The target is an AcrR family transcriptional regulator from Bifidobacterium.

Target sequence: MDDQQLDALHKIRVILRYSLTDAGHAKVTRAVEPSLDDPMTFSANMRFWREQLPQMWLQLIDEGAADGSIVTQYPREASQLLALLLNYWLLPHFYPASKAECRHRVQCLATMMEAIGVPLFDDELVELMVNSAIVACESDK

Starting antibody Fv, numbered sequentially along each chain: VH: QVKLQQSGAEFVKAGASVKLSCKTSGYTRTDNYIHWVKQSPGQGLEWIGEIGPDNGFTNYNQKFKGKATLTVDKSSSTAYMHLNSLTSEDSAVYYCTSGPFTFNSWGQGTTVTVSS VL: DIELTQSPLSLPVSLGDQASISCTSSQSLSETRFFTFLHWYLQKPGQSPKLLIYTVIIRASGVPDRFSGSGSGTDFTLKISRVEAADLGIYFCSQDQGTTVTFGGGTKLEIK

The two are predicted to dock like this:
């Protein structure tokens, strides 16, 4: 099936896969890591994750409501959680993690989102996230 | 889904002020911010700022601080932009636009012509 | 302040041609780990801008599949595989990675 008829759930998966497999995102992730604890940088990131990024998620979730691919009673809450959890909680810089711990966290996120009607993270996407340079989970020793 | 209706063209003298309006209608799940964008003749688009329709919070492009003031009238679902101390450089088409994240809905634009 | 530079400024084409428009950012747009907030708009003569593509690659509703976006980091491209008369106008890229929004200077797609 060509991409002209993708529903919103699958559009979101395409967006995430593009970023997770992009060498440019991996390179920037490594380059910006030393500055993540700078107070001005941290404040700006937190404002963006709180105020702007949830709006993008909500637009995508609303598209899914309109086409039936995302059915949730909690569209605002899902949007806010995705923005915060993907960009802060799942970043080992802030919450250090082994690869096994990262996998468990991504699986937890997938379960929570599915439980509220946003079944975004299929098994393939979970594995892609755990193994991506963007998440940058540490290998077990 | 959201429709934006802007006020009509303005012909004003340099040094004066003008107040443009943008009325929103239609369903939305969230209180989408209303953004204002300037398009000068033969030039690109410049973002002026944004305002929250329920909370009145504003964020401005530094270039337009002191020039533009954004307000809302919640009871009429209307956002306003006040432009002060007009010069010929303020002659442009001004758009309001809205969307949760990307600018999905645009008003029709209001032309402001400043004469010397 | 993130500056977007578009190239070319004018792109004359014949109907049916492929067209390619570049947008280059002064700073990487990959800092938002899972998204790249680069978007494309088309402004047809006498009309308001309309969203074409968001997050680099996703077509807005109703946009035909002859439009495609690509790129990462600082370099982004909009391609039109077969230009039709309805595609003529000015194309703008935009970014909203931070607290401010900026637009590229525009690329006018016009008949040769």
């Amino acid at each position: 099936m060509d991409d002209q008829q993708l529903d919103a759930l699958h559009k979101i998966r395409v967006i995430l896969r593009y970023s997770l497999t992009d060498a440019g995102h991996a390179k920037v992730t490594r380059a910006v890591e030393p500055s993540l604890d700078d107070p001005m940088t941290f404040s700006a990131n937190m404002r963006f994750w709180r105020e702007q990024l949830p709006q993008m998620w909500l637009q995508l979730i609303d598209e899914g409501a309109a086409d039936g691919s995302i059915v949730t009673q909690y569209p605002r809450e899902a949007s806010q959680l995705l923005a915060l959890l993907l960009n802060y909680w799942l970043l080992p810089h802030f919450y250090p993690a082994s690869k096994a711990e990262c996998r468990h966290r991504v699986q937890c996120l997938a379960t929570m989102m599915e439980a509220i009607g946003v079944p975004l993270f299929d098994d393939e996407l979970v594995e892609l996230m755990v193994n991506s340079a963007i998440v940058a989970c540490e290998s077990d020793k | 889904q959201v429709k934006l209706q802007q006020s009509g063209a303005e012909f004003v003298k340099a040094g004066a002020s003008v107040k443009l309006s943008c009325k929103t209608s239609g369903y939305t799940r969230t209180d989408n911010y209303i953004h204002w964008v300037k398009q000068s003749p033969g030039q690109g688009l410049e973002w002026i700022g944004e305002i929250g329709p329920d909370n009145g919070f504003t964020n401005y492009n530094q270039k337009f601080k002191g020039k533009a003031t954004l307000t809302v009238d919640k009871s009429s679902s209307t956002a306003y932009m006040h432009l002060n101390s007009l010069t010929s450089e303020d002659s442009a088409v001004y758009y309001c636009t809205s969307g949760p994240f990307t600018f999905n809905s645009w008003g029709q634009g209001t032309t402001v012509t400043v004469s010397s | 302040d993130i500056e977007l530079t578009q190239s070319p400024l004018s792109l004359p084409v014949s109907l049916g041609d492929q067209a390619s428009i570049s947008c280059t950012s002064s700073q990487s747009l990959s800092e938002t780990r899972f998204f790249t907030f680069l978007h494309w708009y088309l402004q047809k003569p006498g009309q308001s801008p309309k969203l074409l593509i968001y997050t680099v690659i996703i077509r807005a509703s109703g946009v035909p599949d002859r439009f495609s976006g690509s790129g990462s980091g600082t370099d982004f491209t909009l391609k039109i595989s077969r230009v039709e008369a309805a595609d003529l106008g000015i194309y703008f890229c935009s970014q909203d990675q931070g607290t401010t929004v900026t637009f590229g200077g525009g690329t006018k797609l016009e008949i040769k």

All structures and binding outcomes here are computed predictions, not measurements.

True or false: heavy T102R + light F37I makes the starting design a weaker binder. True, it is predicted to become weaker, so the start remains the current lead. In CDR-H3, heavy Arg102 trades threonine's hydrogen bonds with target Gln59 for one with target Gln52. In CDR-L1, light Ile37 still meets target Phe48 and Met56 but loses Leu53, perhaps because it lacks the ring's reach.

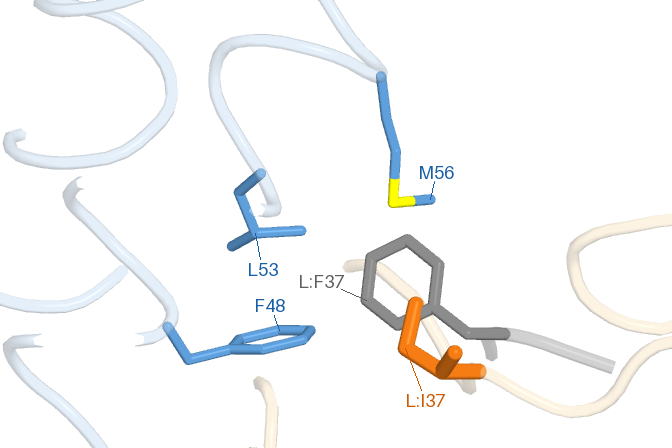
Light F37I beside target Phe48, Leu53 and Met56, with the old side chain gray, the new one orange and target residues blue. Here and below, any dashes link polar atoms that lie close in one sampled model; the text goes by what most predictions agree on, which may be fewer bonds.

What does light S30T + I57L do to binding? It is predicted to weaken binding, and both edits are dropped. Light Thr30 lies against target His25 and Val28, as serine did. In CDR-L2, light Leu57 keeps target Tyr18 but loses Val14. These small differences do not clearly explain the decline.

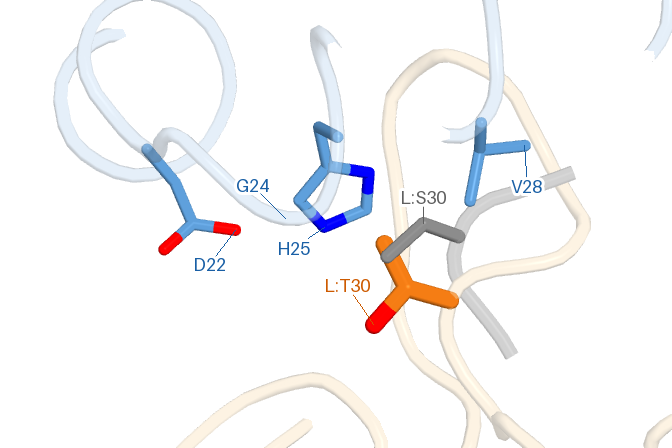
Light S30T near target Asp22, Gly24, His25 and Val28.

Does heavy T102W + light T32S + I58V + D96F favour or disfavour binding? It favours predicted binding, and this design becomes the current lead. Heavy Trp102 gives up hydrogen bonds to target Gln59 and rests on target Met56, a plausible nonpolar partner for its ring. The smaller light Ser32 and Val58 leave target Phe48 and Val14 respectively, while heavy Phe101 picks up target Phe48. Light Phe96 makes no lasting contact. No single edit can be credited.

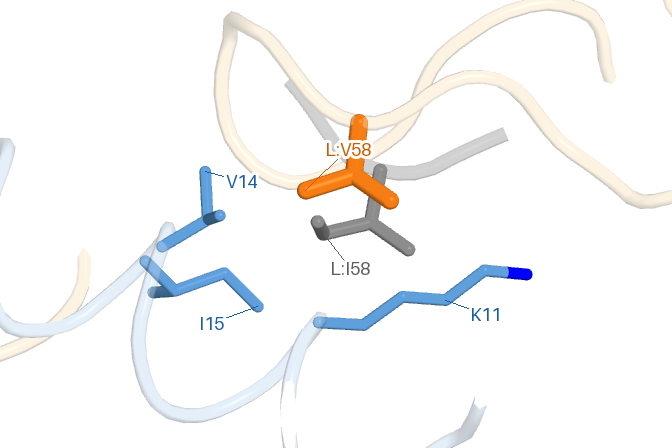
Light I58V beside target Lys11, Val14 and Ile15.

Can heavy R29M + light R33K + F34E + F35Y be regarded as beneficial? No, it is predicted to be highly detrimental and is discarded. The variant cannot be placed reliably on the target, so its contacts are unknown. In the current lead, heavy Arg29 forms a salt bridge with target Asp62, which methionine cannot do. Light Phe34 sits among target Leu16, Leu20, Leu86 and Ile134, where a charged glutamate would probably be costly.

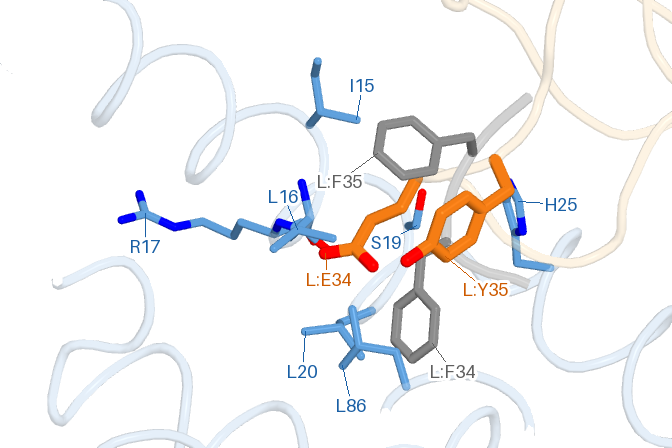
Light F34E + F35Y laid onto the earlier design's pose, near target Ile15, Leu16, Ser19, Leu20 and Leu86.

True or false: light V58W + R59S makes the current lead a weaker binder. True, predicted binding weakens, and neither edit is kept. Light Trp58 retains valine's contacts with target Lys11 and Ile15, adds Ala8, Ile12 and Leu60, and hydrogen-bonds to target Glu63. Light Ser59 loses arginine's glancing contacts. The broader contact does not explain the result, though the bulky ring may be awkward to accommodate.

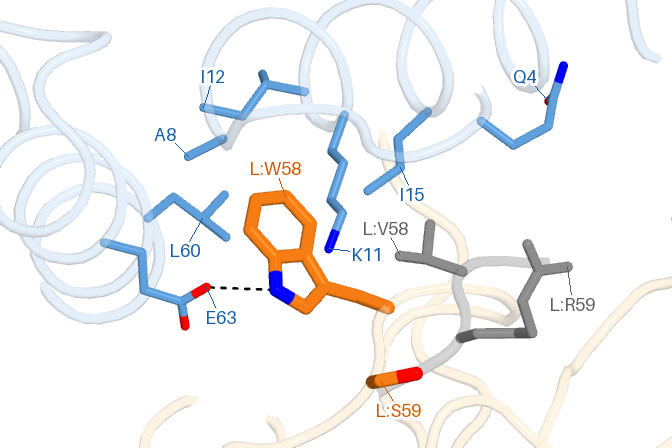
Light V58W + R59S with target Ala8, Lys11, Ile12, Ile15, Leu60 and Glu63.

What does light S30V + E31Q do to binding? It strengthens predicted binding, and both edits join the current lead. Light Val30 offers target His25 and Val28 a more nonpolar surface than serine did. Light Gln31 settles against target Phe48, whereas glutamate had no stable partner. Removing a charge beside that ring may help, but this round does not separate the two edits.

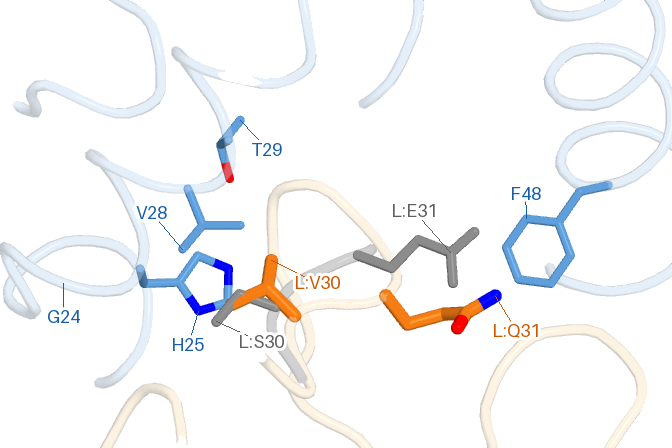
Light S30V + E31Q near target His25, Val28, Thr29 and Phe48.

Is binding favoured or disfavoured by light Q31Y + R33T? It is predicted to be disfavoured, so the current lead stands. Light Arg33 reaches target Leu91 and hydrogen-bonds to the target backbone at Leu86, Leu90 and Ile134. Threonine, apparently too short for this, keeps only a backbone hydrogen bond to target His25. Light Tyr31 also loses glutamine's contact with target Phe48.

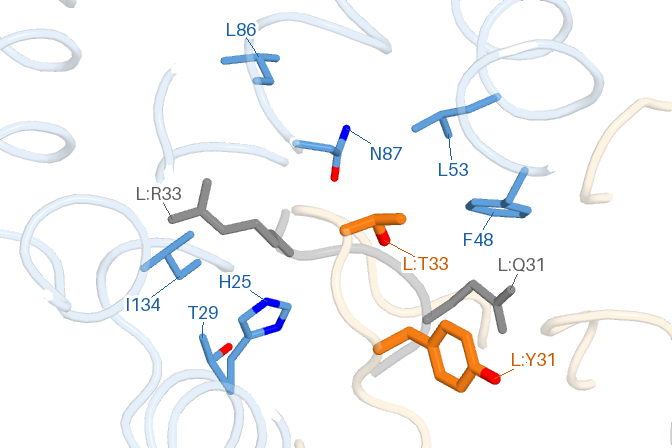
Light Q31Y + R33T with target His25, Phe48, Leu86, Asn87 and Ile134.

Can light R33H + F34I + Y54I + S61Q be regarded as beneficial? No, it is detrimental in the prediction and is set aside. Light His33 lies against target Phe48, without arginine's hydrogen bonds. Light Ile34 keeps target Leu16 and gains Trp57 but loses Leu20, Leu86 and Ile134. Light positions 54 and 61 only graze the target before and after, making the CDR-L1 edits the likelier cause.

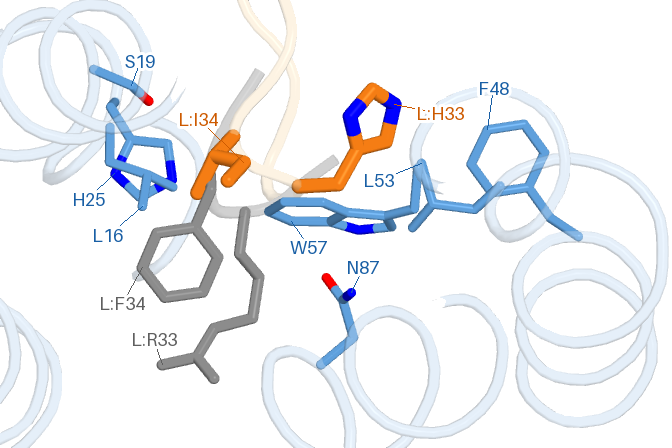
Light R33H + F34I among target Leu16, Ser19, His25, Phe48 and Trp57.

True or false: heavy T30N + light T55M makes the antibody a weaker binder. False; its predicted binding barely shifts, and the current lead is retained. Heavy Asn30 exchanges target Gln59 for Gln55 and Leu58, hydrogen-bonding to the target backbone at Gln55. Light Met55 reaches target Ile15 and Met56, where threonine only brushed Ile15. The added contacts bring no evident net gain.

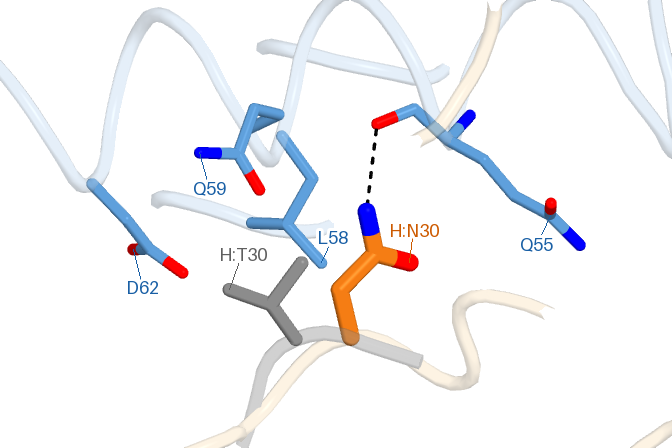
Heavy T30N beside target Gln55, Leu58, Gln59 and Asp62.

What does light V30L + A60L do to binding? It weakens modelled binding and is not carried forward. Light Leu30 touches target His25 and Val28 just as valine did, while light Leu60 loses alanine's faint contact with target Gln5. Nearby, light Arg33 slips off target Thr29, so the longer side chain at light position 30 may disturb the loop.

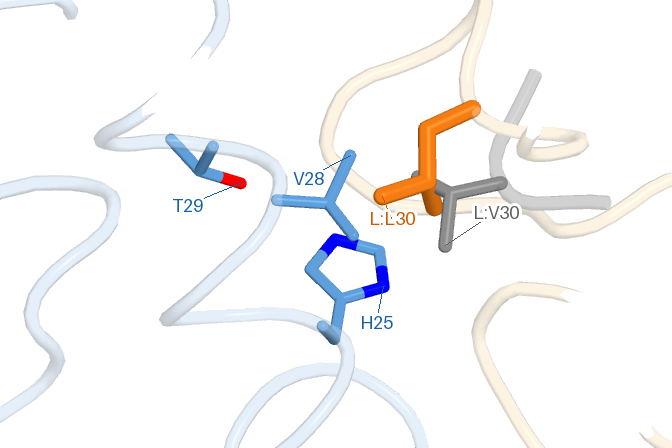
Light V30L near target His25, Val28 and Thr29.

Does heavy P100R + light I57V favour or disfavour binding? It favours predicted binding, and both edits enter the current lead. Heavy Pro100 lay against target Gln55 and Gln59; arginine keeps the former and hydrogen-bonds to target Gln52, suggesting that a long donor suits this polar patch. Light Val57 holds target Tyr18 but releases Val14. Elsewhere, light Ser32 gains a hydrogen bond to target Trp49. Either edit could be responsible.

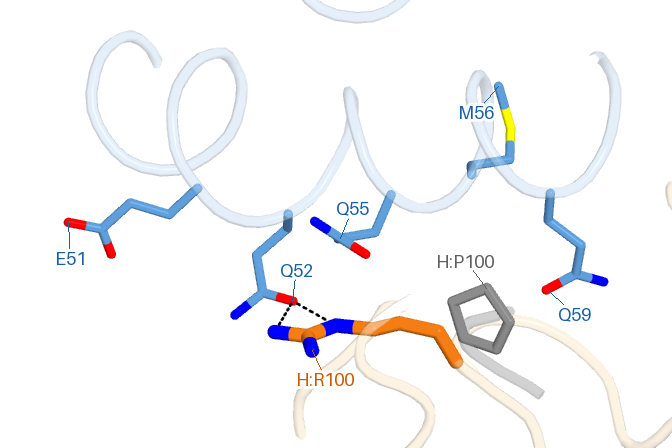
Heavy P100R with target Glu51, Gln52, Gln55, Met56 and Gln59.

Can heavy N104L + light Q31L + R33M + V58Q be regarded as beneficial? No, predicted binding falls sharply, and the edits are rejected. Light Met33 still meets target Leu91 and Ile134, but its side chain cannot donate arginine's hydrogen bonds to the target backbone. Polar light Gln58 loses target Val14. These losses may outweigh the new contacts of light Leu31 around target Trp49. Heavy position 104 stays peripheral.

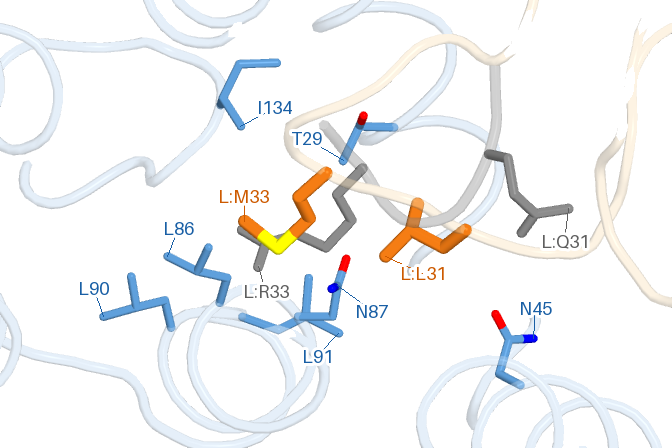
Light Q31L + R33M among target Thr29, Asn45, Leu86, Leu90, Leu91 and Ile134.

True or false: heavy Y27G + light V58Y makes the antibody a weaker binder. True, it is predicted to become much weaker, so the current lead stays. Light Tyr58 keeps target Lys11 and Ile15 but loses Val14. Heavy position 27 has no stable target contact with either residue, yet nearby heavy Arg29 loses its packing against target Asp62 and Pro75. Glycine may loosen CDR-H1, although its effect is not isolated.

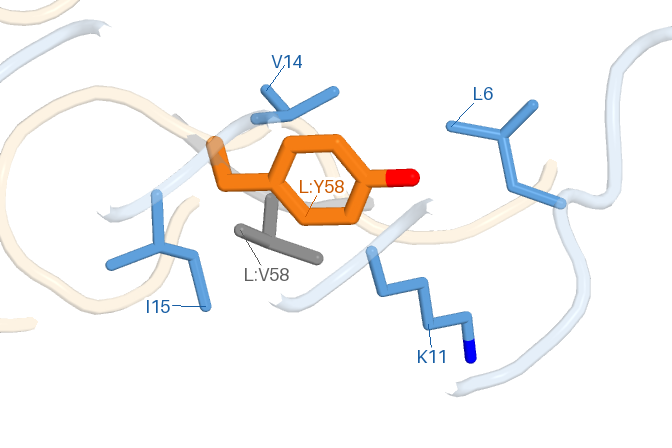
Light V58Y beside target Leu6, Lys11, Val14 and Ile15.

What does light S32A + F34Y + A60E + S61N do to binding? Nothing notable; predicted binding holds steady, and the edits are not adopted. Light Tyr34 preserves the ring's contacts with target Leu16, Leu86 and Ile134 and adds a hydrogen bond to the target backbone at Leu86. Light Ala32 trades a hydrogen bond to target Trp49 for contact with Leu53. Light Asn61 bonds to target Lys11 as serine did, and light Glu60 remains marginal. Gains and losses may cancel.

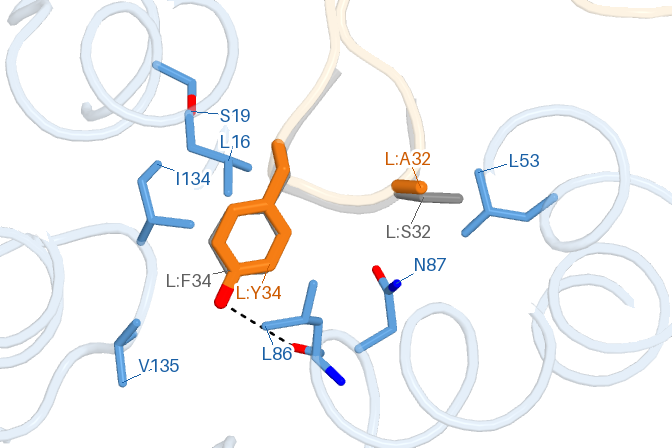
Light S32A + F34Y near target Leu16, Ser19, Leu53, Leu86 and Ile134.

Is binding favoured or disfavoured by heavy R100K + light F34L + F35L + Q97I? It is strongly disfavoured in the prediction, leaving the current lead in place. Heavy Lys100 lacks arginine's hydrogen bond to target Gln52. Light Leu35 keeps target Met56 and Trp57 but loses Ile15 and Leu53, perhaps underfilling the space that phenylalanine occupied. Light Leu34 stays in its hydrophobic site, and light position 97 has little contact either way.

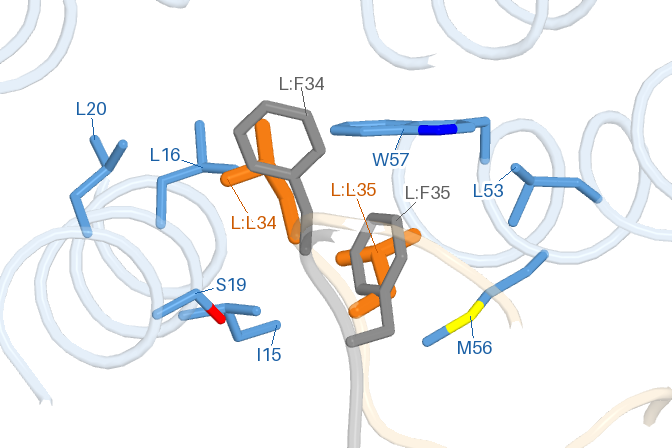
Light F34L + F35L among target Ile15, Leu16, Leu20, Leu53, Met56 and Trp57.

Can heavy R29K + light S32R be regarded as beneficial? No, it is predicted to be detrimental and is dropped. Heavy Arg29 forms a salt bridge with target Asp62 and rests on Pro75, whereas lysine scarcely reaches that aspartate, suggesting that charge alone is insufficient. Light Arg32 meets target Phe48 but gives up serine's hydrogen bond to target Trp49.

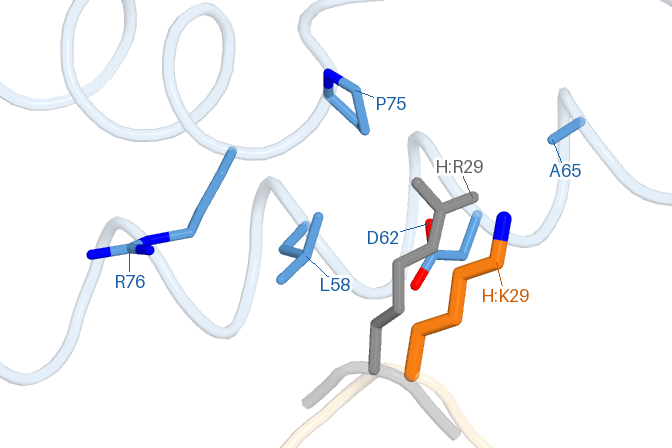
Heavy R29K near target Leu58, Asp62, Pro75 and Arg76.

True or false: heavy W102Y + N104H makes the antibody a weaker binder. False; predicted binding hardly moves, and the current lead is unchanged. Heavy Tyr102 keeps tryptophan's contacts with target Gln59 and Leu60, loses Met56 and adds a backbone hydrogen bond to target Gln59. Heavy His104, like asparagine, only skims the surface. Either aromatic ring seems acceptable at heavy position 102.

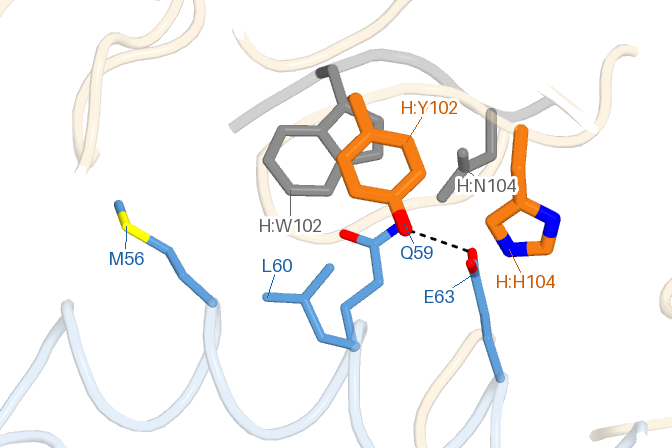
Heavy W102Y + N104H beside target Met56, Gln59, Leu60 and Glu63.

The best design overall carries heavy P100R + T102W and light S30V + E31Q + T32S + I57V + I58V + D96F. It is predicted to bind far better than the start, with a confidently modelled interface.

Final sequence: VH: QVKLQQSGAEFVKAGASVKLSCKTSGYTRTDNYIHWVKQSPGQGLEWIGEIGPDNGFTNYNQKFKGKATLTVDKSSSTAYMHLNSLTSEDSAVYYCTSGRFWFNSWGQGTTVTVSS VL: DIELTQSPLSLPVSLGDQASISCTSSQSLVQSRFFTFLHWYLQKPGQSPKLLIYTVVVRASGVPDRFSGSGSGTDFTLKISRVEAADLGIYFCSQFQGTTVTFGGGTKLEIK

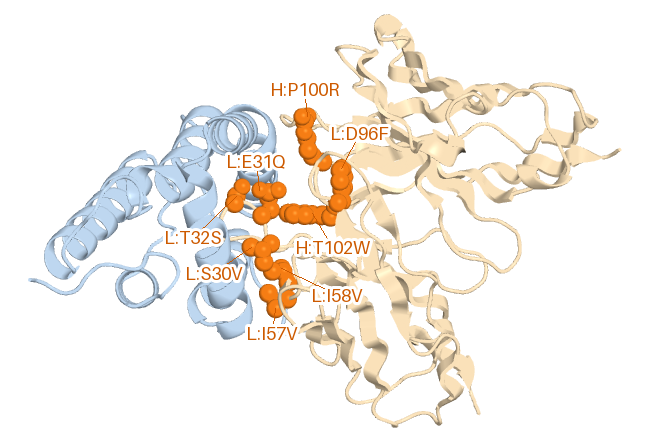
The final complex, with the target pale blue, the binder pale orange and side chains that differ from the start as orange spheres.

What does this target want from a binder? Because every round combines edits, preferences at single positions are inferences. In CDR-L1, the predictions favour light Arg33 for hydrogen bonds to the target backbone, phenylalanine or tyrosine at light 34 against target Leu16, Leu86 and Ile134, and light Phe35 and Phe37 around target Met56. Compact valines suit light 30, by target His25 and Val28, and light 57 and 58, along the target helix from Lys11 to Tyr18. Neutral light Gln31 suits target Phe48.

On the heavy chain, the predictions favour Arg29 at target Asp62, Arg100 at target Gln52, and an aromatic residue at 102 by target Gln59 and Leu60. They argue against replacing the three interface arginines, even with lysine, removing the CDR-L1 rings, placing bulky or polar residues at light 58, or putting glycine at heavy 27.